Reshaping a minibinder for Fusobacterium ComF

The surface we are looking at belongs to competence protein ComF from Fusobacterium. It runs from a helical patch built around a tryptophan, across a pair of glutamates, to loops that offer backbone hydrogen bonds and aromatic rings.

The target sequence: MGELLFCDPCFRTWKEKSLLRYYEGYYYVHLYQEPIRSWIHEYKFRGRRDFGNVFAKWMKKAFWECCRQHEIEVVIPVPIHEERRLERGFNQTEEMLDYLGVSYFRMERRKNTEALYRYSGREDRQEKMEGAFTCPFSLEGKNVLLFDDIVTTGTTMSEMKKAIWKKGKPNKIVIFAFSLSERVKIEQKSRGK

The starting binder, 63 residues long: MEEEEFKKFFERQYRAQLELFYDDKSVSIFFKGPSYDASGMSPEEIRELFLKQYENFLKYYFD

Predicted structure:
């Protein structure tokens, strides 16, 4: 019911703008800027769940084209902290996949408190930031798509890739986000030198 | 995208996820909200899940 949030011409205009785009390892649909930024804020932080359906309808052709081009076999949404899931009542990335009608598998995000106390032999906190994600199954030889609503830095995707590789060596990992932040471009330039 | 190409694509997903199911039965498949415990799913139940996914894709693609 995208019609309730947007008039038909407005909805159609943004659907037409919702193209499969690519920047240095990231597929995406829109840059994280106004008005997209404000609409994502309404969805994520103000509980306007009907935005998730609109975003899914806008990105559906780009998402499936990306999956087809890369022969994607397994879709994995970026996990949110369990505490945030309990507070918010939903995971926005999973909800968008639900609207698309895509089956997916779940990776886990380590709770900082449990990890710290369980390994509280006074280990380096930097080492504990590594391994923030766990992949409970092997993706050996698979074509994998990682999905997020917003990619703001490359750190989350890098850590998820590490967790996947610990369990097996996928044939490829493709990153697809609804929105890509300009911050990713700035970070990439700093590293690529 | 041709309908036959879509069918081949979803059959690939089905086979890959079936392999995942047999390799590690602790895995869960999530679809439209509820989770499905892969350790408890028969191959037929997995096949039905992917047929529903294919039907949903056709609706979204042509909507």
């Amino acid at each position: 019911m995208g019609e309730l949030l947007f008039c038909d011409p407005c909805f159609r205009t943004w659907k037409e703008k919702s193209l499969l785009r690519y920047y240095e390892g990231y597929y995406y649909v829109h840059l994280y800027q106004e008005p997209i930024r404000s609409w994502i804020h309404e969805y994520k932080f103000r509980g306007r769940r009907d935005f998730g359906n609109v975003f899914a309808k806008w990105m559906k052709k780009a998402f499936w084209e990306c999956c087809r081009q890369h022969e994607i076999e397994v879709v994995i949404p970026v996990p949110i902290h369990e505490e945030r899931r309990l507070e918010r009542g939903f995971n926005q990335t999973e909800e968008m996949l639900d609207y698309l009608g895509v089956s997916y598998f779940r990776m886990e995000r380590r709770k900082n408190t449990e990890a710290l106390y369980r390994y509280s032999g006074r280990e380096d906190r930097q080492e504990k930031m590594e391994g923030a994600f766990t992949c409970p199954f092997s993706l050996e030889g698979k074509n994998v798509l990682l999905f997020d609503d917003i990619v703001t830095t490359g750190t989350t995707m890098s850590e998820m890739k590490k967790a996947i590789w610990k369990k097996g060596k996928p044939n490829k990992i493709v990153i697809f986000a609804f929105s890509l932040s300009e911050r990713v471009k700035i970070e990439q330039k700093s590293r690529g030198k | 995208m041709e309908e036959e190409e879509f069918k081949k694509f979803f059959e690939r997903q089905y086979r890959a996820q079936l392999e995942l199911f047999y390799d590690d039965k602790s895995v869960s498949i999530f679809f439209k909200g509820p989770s499905y415990d892969a350790s408890g799913m028969s191959p037929e139940e997995i096949r039905e899940l992917f047929l529903k996914q294919y039907e949903n894709f056709l609706k979204y693609y042509f909507d």

Nothing here was measured; every structure and every effect on binding is a prediction.

At the start, the binder's first helix laid F9 and F10 against target W64 and ran past target E71 and E73. Its loop followed target residues 98 to 106, and its second helix brought F57 to target W64. Each round mutated the best design so far.

1. Were the binder to take on F6→Y in its first helix, the predicted result would be an improvement in binding. The phenylalanine had no lasting contact, whereas the tyrosine lay against target W64 and R68, and nearby binder F9 reached target R68 and E71. The added hydroxyl may have suited this partly polar edge. Y6 was carried forward.

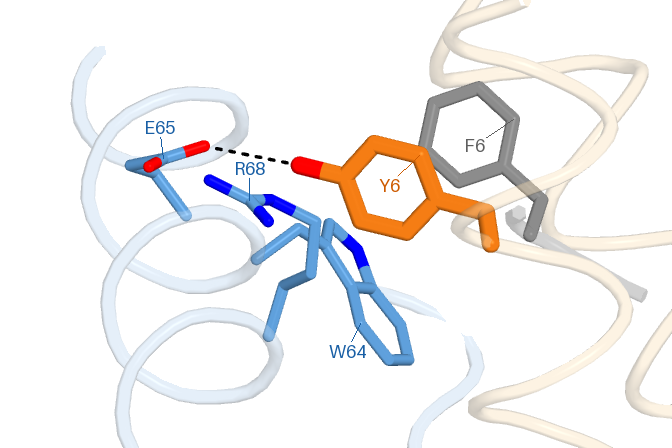
F6→Y beside target W64, E65 and R68, with the old side chain gray, the new one orange and target residues blue. Only one of the repeated predictions is pictured each time, with dashes for its possible hydrogen bonds; the discussion ignores those that don't recur across predictions.

2. From what the model said, A16→W in the first helix likely diminished binding sharply. The alanine had sat against target E73 and K142; with tryptophan, the binder could not be placed reliably. Presumably a space that fitted a methyl group had no room for an indole.

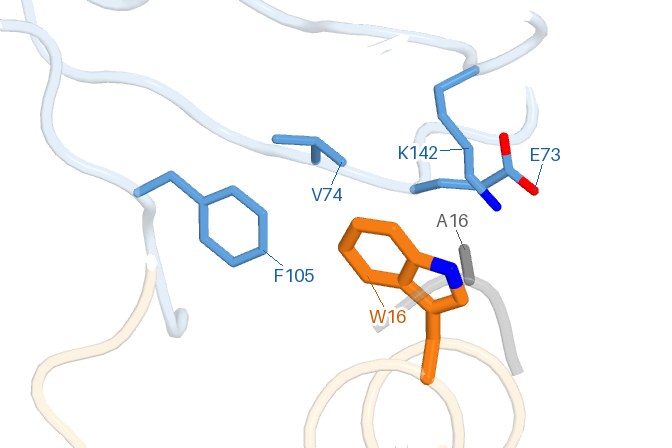
A16→W with target E73, V74, F105 and K142.

3. For V27→T in the loop, the computed binding call was a large loss. Both side chains touched target F105 and F137, but binder I29 slipped off F105. Threonine keeps valine's shape while trading a methyl for a hydroxyl, which probably sat poorly against two nonpolar rings.

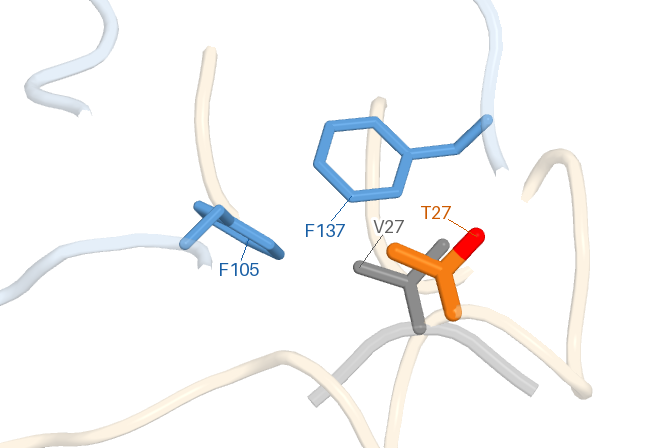
V27→T beside target F105 and F137.

4. Carrying Q13→K in the first helix and Q53→N in the second, the modelled complex appeared far less stable than that of the best design so far. Binder Q13 had rested on target E73, and Q53 had hydrogen-bonded to target S103. No dependable arrangement emerged for the variant, so we cannot separate the new charge from the shortened amide.

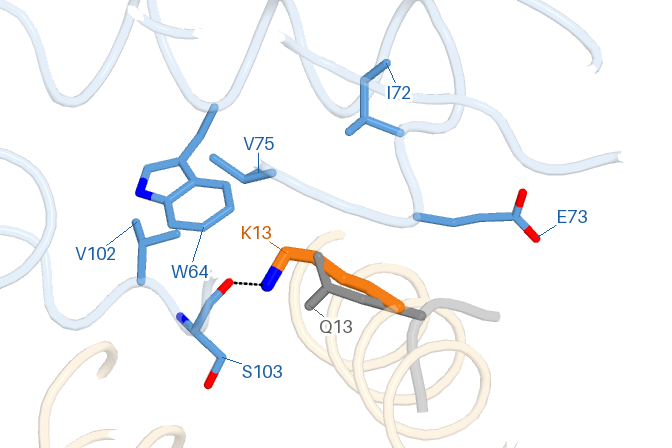
Q13→K, with target residues including I72, E73 and S103.

5. In this model, F31→P in the loop appeared to leave the binder worse at binding. The ring had covered target G101 and S103. Proline only grazed S103, and binder K32 lost its backbone hydrogen bond to target D98, suggesting that proline both removed surface and constrained the loop awkwardly.

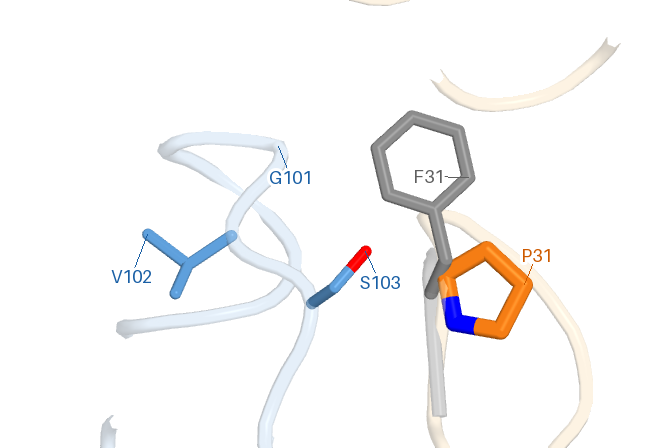
F31→P next to target G101, V102 and S103.

6. Were the second helix to take on F57→T, the expected result would be a loss of binding. Threonine still touched target W64 and added a hydrogen bond to the backbone of target G101. That bond apparently could not make up for removing a broad ring beside the tryptophan.

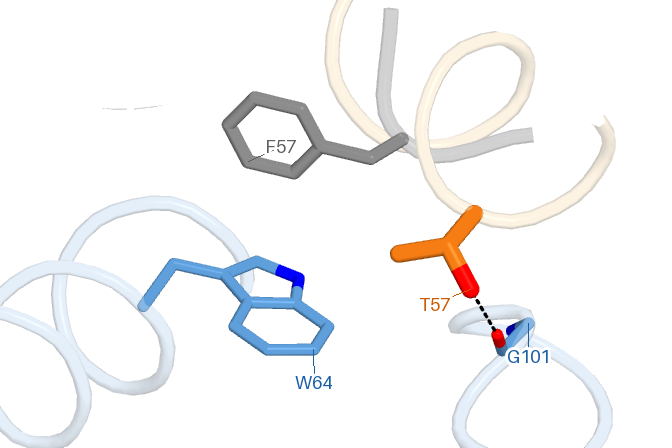
F57→T with target W64 and G101.

7. Going by the model, D24→F in the loop likely weakened binding. The aspartate had only brushed target P136. Phenylalanine reached target F137, but binder F30 lost its backbone pairing with target Y104. The new contact may have come at the expense of the loop's fit.

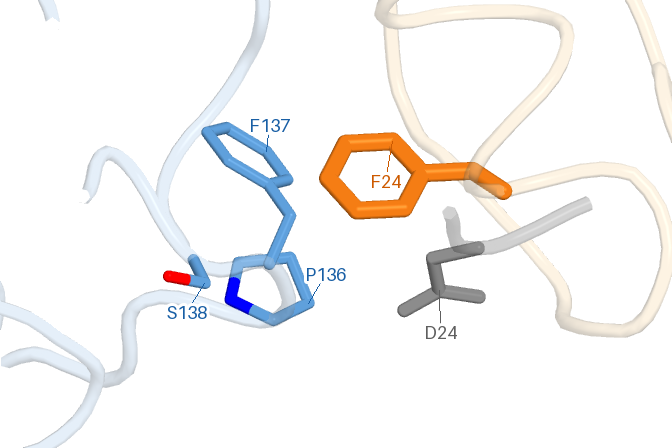
D24→F near target P136, F137 and S138.

8. For E5→R with R12→Q, both in the first helix, the predicted binding call was essentially no change. Binder E5's salt bridge with target R68 gave way to two positive charges side by side, and Q12 lost the arginine's bridges to target E71 and E73. Either those bridges were worth little, or gains elsewhere, such as binder F21 meeting target F105, offset them. Neither mutation was kept.

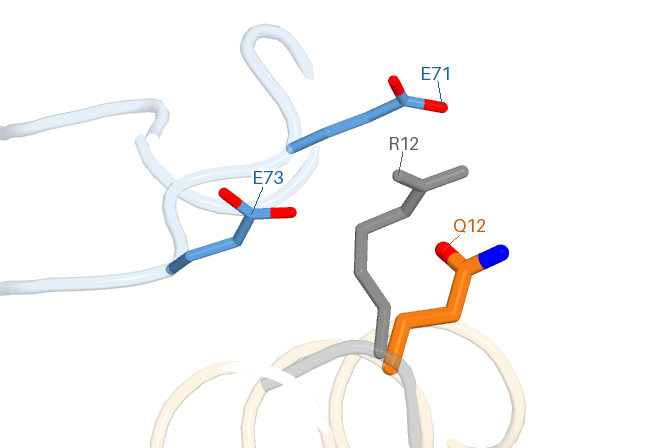
R12→Q beside target E71 and E73.

9. With F30→Y in the loop and Y60→I in the second helix, the computed complex appeared more stable than that of the best design so far. Binder Y30 kept the backbone pairing with target Y104 and the packing against Y104 and R106, adding a hydrogen bond to R106. Binder I60 retained a backbone hydrogen bond to target K60 and now also leaned against it. Either could have helped, and both were carried forward.

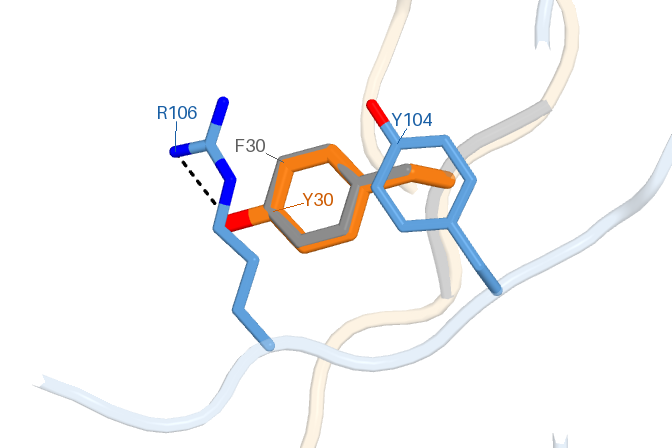
F30→Y with target Y104 and R106.

10. In this model, F9→K in the first helix appeared to leave the binder far worse at binding. The phenylalanine had nestled among target W64, C67, R68, E71 and I72, and the lysine variant found no convincing placement. A flexible, charged chain was probably a poor substitute for the ring filling that hollow.

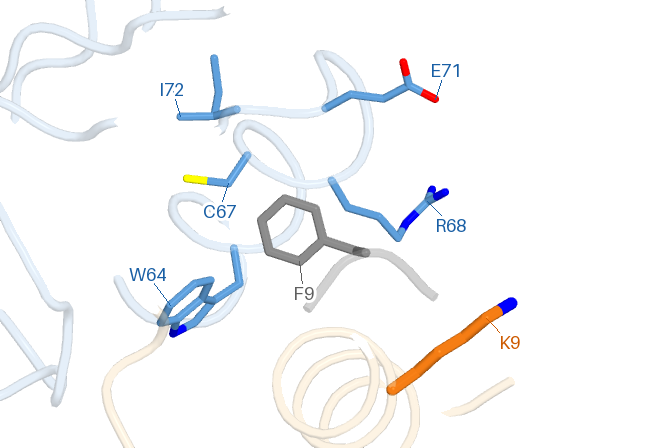
F9→K laid onto the earlier design's pose, among target W64, C67, R68, E71 and I72.

11. Were the binder to adopt F57→R, the predicted result would be a large loss of binding. Arginine gave up the ring's contact with target W64 for a hydrogen bond to the backbone of target G101, and binder Y6 lost contacts too. As with threonine, polar bonding seemed a poor trade for aromatic packing here.

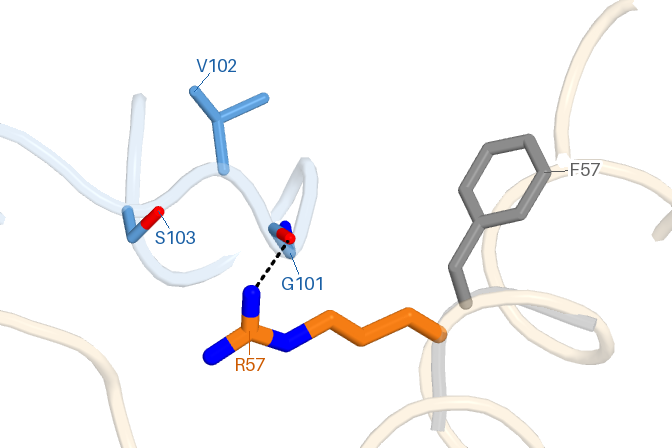
F57→R near target G101, V102 and S103, with the old binder laid onto the new pose.

12. From what the model said, D24→E likely reduced binding greatly. Where aspartate had skimmed target P136 and F137, the longer glutamate lay against F137 and hydrogen-bonded to the backbone of target S138. The contacts do not explain this result.

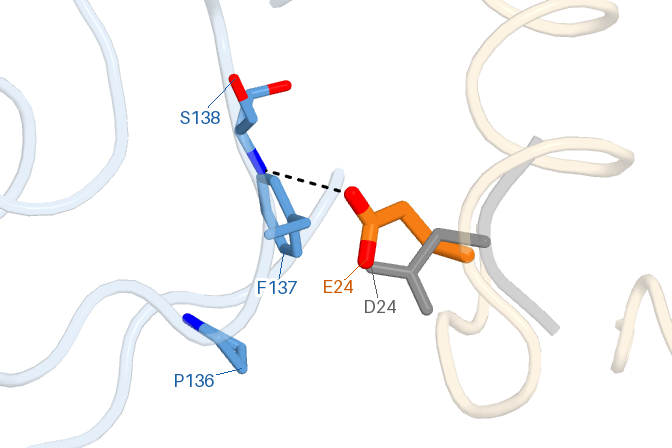
D24→E beside target P136, F137 and S138.

13. The modelled binding call for I29→V in the loop was a large loss. Isoleucine had spanned target S103 and F105; valine, one carbon smaller, held only F105. Farther away, binder Y6 and F9 both lost target R68, so this small trim may have shifted how the whole binder sat.

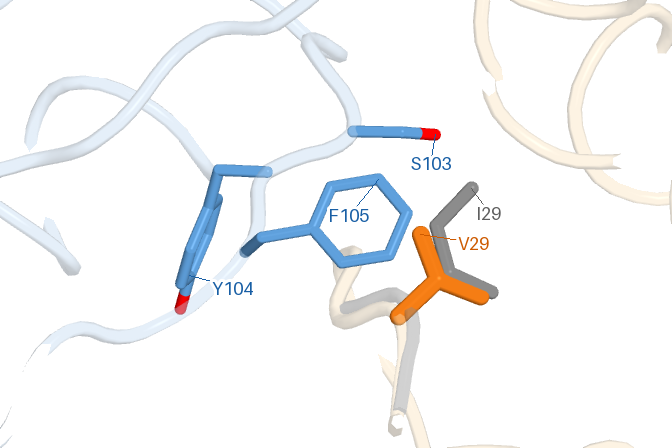
I29→V with target S103, Y104 and F105.

14. Carrying F31→W, the predicted complex appeared more stable than that of the best design so far. Tryptophan preserved the packing against target G101 and S103 and added a hydrogen bond to the G101 backbone, although binder Q53 stopped packing against S103. The indole NH probably helped by supplying a donor without sacrificing an aromatic face. W31 was carried forward.

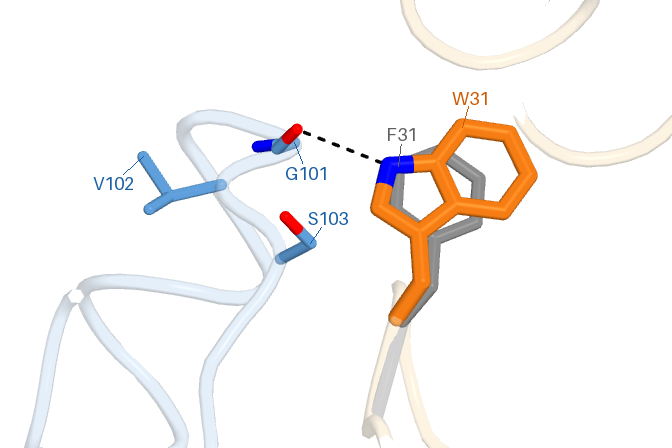
F31→W beside target G101, V102 and S103.

15. In this model, V27→M appeared to make the binder worse at binding. Methionine met the same target rings, F105 and F137, but binder L20 lost its contact with F137. The longer, more flexible chain may have crowded a cluster that compact valine fitted neatly.

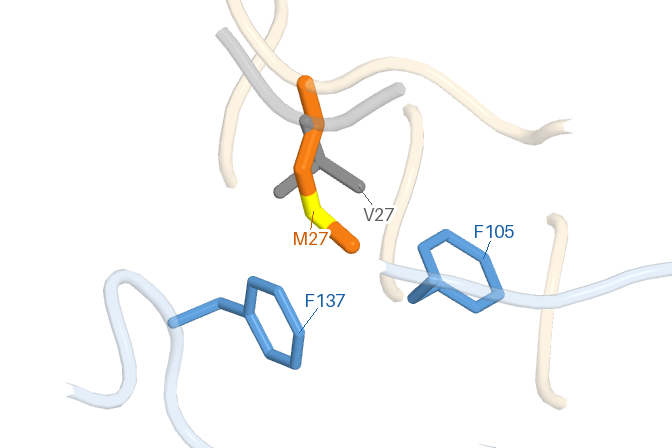
V27→M with target F105 and F137.

16. Were the binder to take on F9→Y, the expected result would be weaker binding. Tyrosine kept the phenylalanine's partners and hydrogen-bonded to the backbone of target I72. However, binder Y6 lost its bond to the target W64 backbone, and binder R12 its salt bridge with target E73. Accommodating the hydroxyl seemingly disturbed the neighbours.

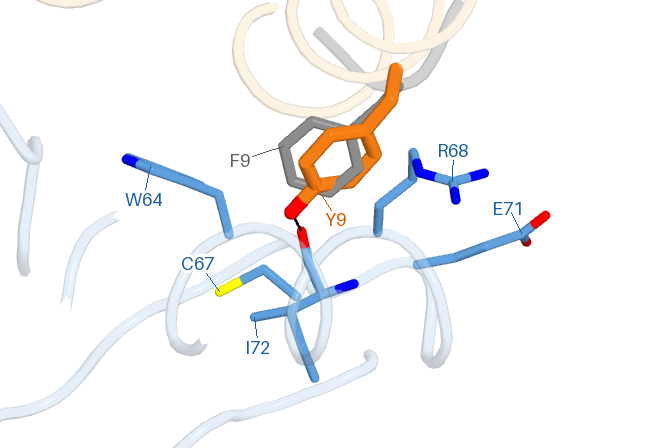
F9→Y among target W64, C67, R68, E71 and I72.

17. By the model's account, F9→Y together with V27→M likely diminished binding severely. Binder Y9 again bonded to target I72 while Y6 and R12 lost the same contacts, and M27 stayed on target F105 and F137. Each mutation had been unfavorable alone, and their costs appeared to accumulate.

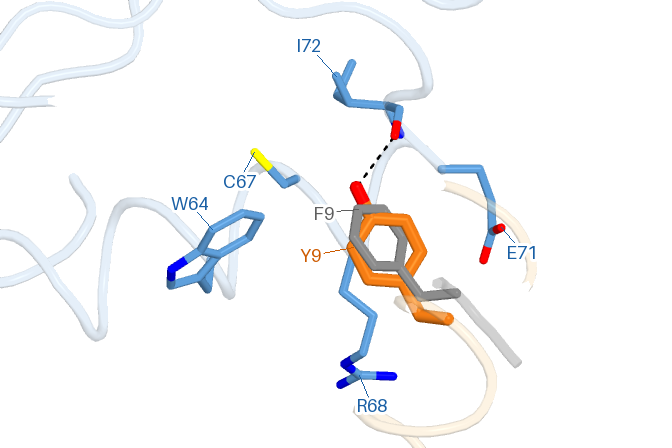
F9→Y in the paired variant, with target W64, C67, R68, E71 and I72.

18. For Q13→V in the first helix, the computed binding call was a large loss. Glutamine had hydrogen-bonded to the backbone of target I72 and rested against target E73. Valine hardly reached either, and binder L20 came off target F137. This position probably needed glutamine's combination of length and a polar amide.

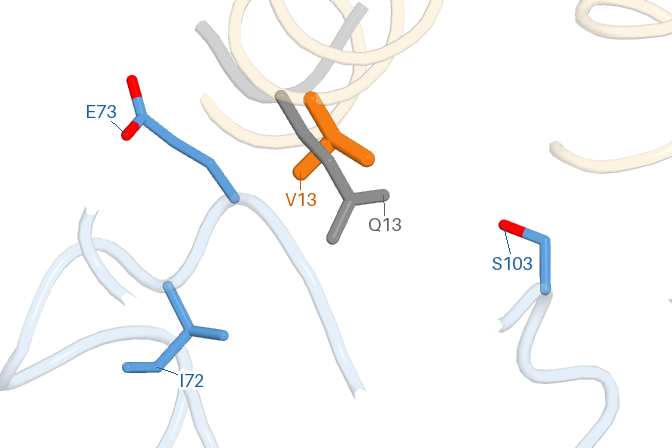
Q13→V near target I72, E73 and S103.

The best design overall came from round 14 and carried F6→Y, F30→Y, F31→W and Y60→I. It was predicted to bind far better than the start, with a confidently modelled interface.

Its sequence: MEEEEYKKFFERQYRAQLELFYDDKSVSIYWKGPSYDASGMSPEEIRELFLKQYENFLKIYFD

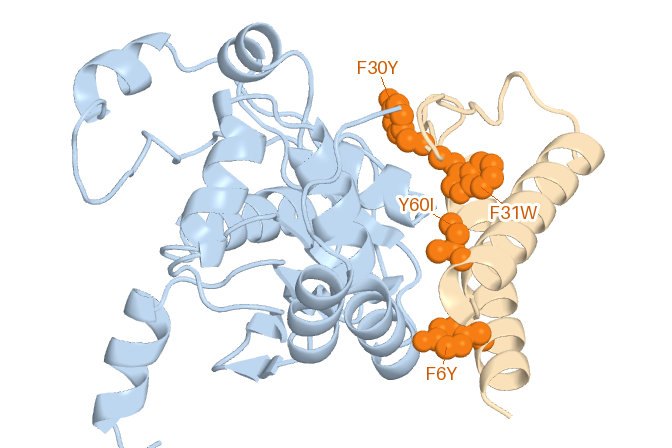
The whole final complex, with the target pale blue, the binder pale orange and side chains that differ from the start as orange spheres.

So what did this target want from a binder? Around target W64, the predictions favored aromatic rings: tyrosine at binder position 6 and phenylalanine at 9 and 57, alongside the untested F10. Near target I72 and E73, they favored glutamine at 13 and a small residue at 16. Against target F105 and F137, they favored closely fitted aliphatic side chains, with binder V27 and I29 accompanying the untested L20. Along target G101 to R106, they favored backbone pairing and aromatics able to hydrogen-bond: binder W31, and Y30, whose benefit was seen only together with I60.

The predictions argued against bulk at binder position 16, polar replacements at 9, 27 or 57, a longer chain at 27, a shorter one at 13 or 29, proline at 31, and either replacement tried for D24. A new hydrogen bond was not enough by itself: the favored mutations added theirs while keeping their own packing against the target.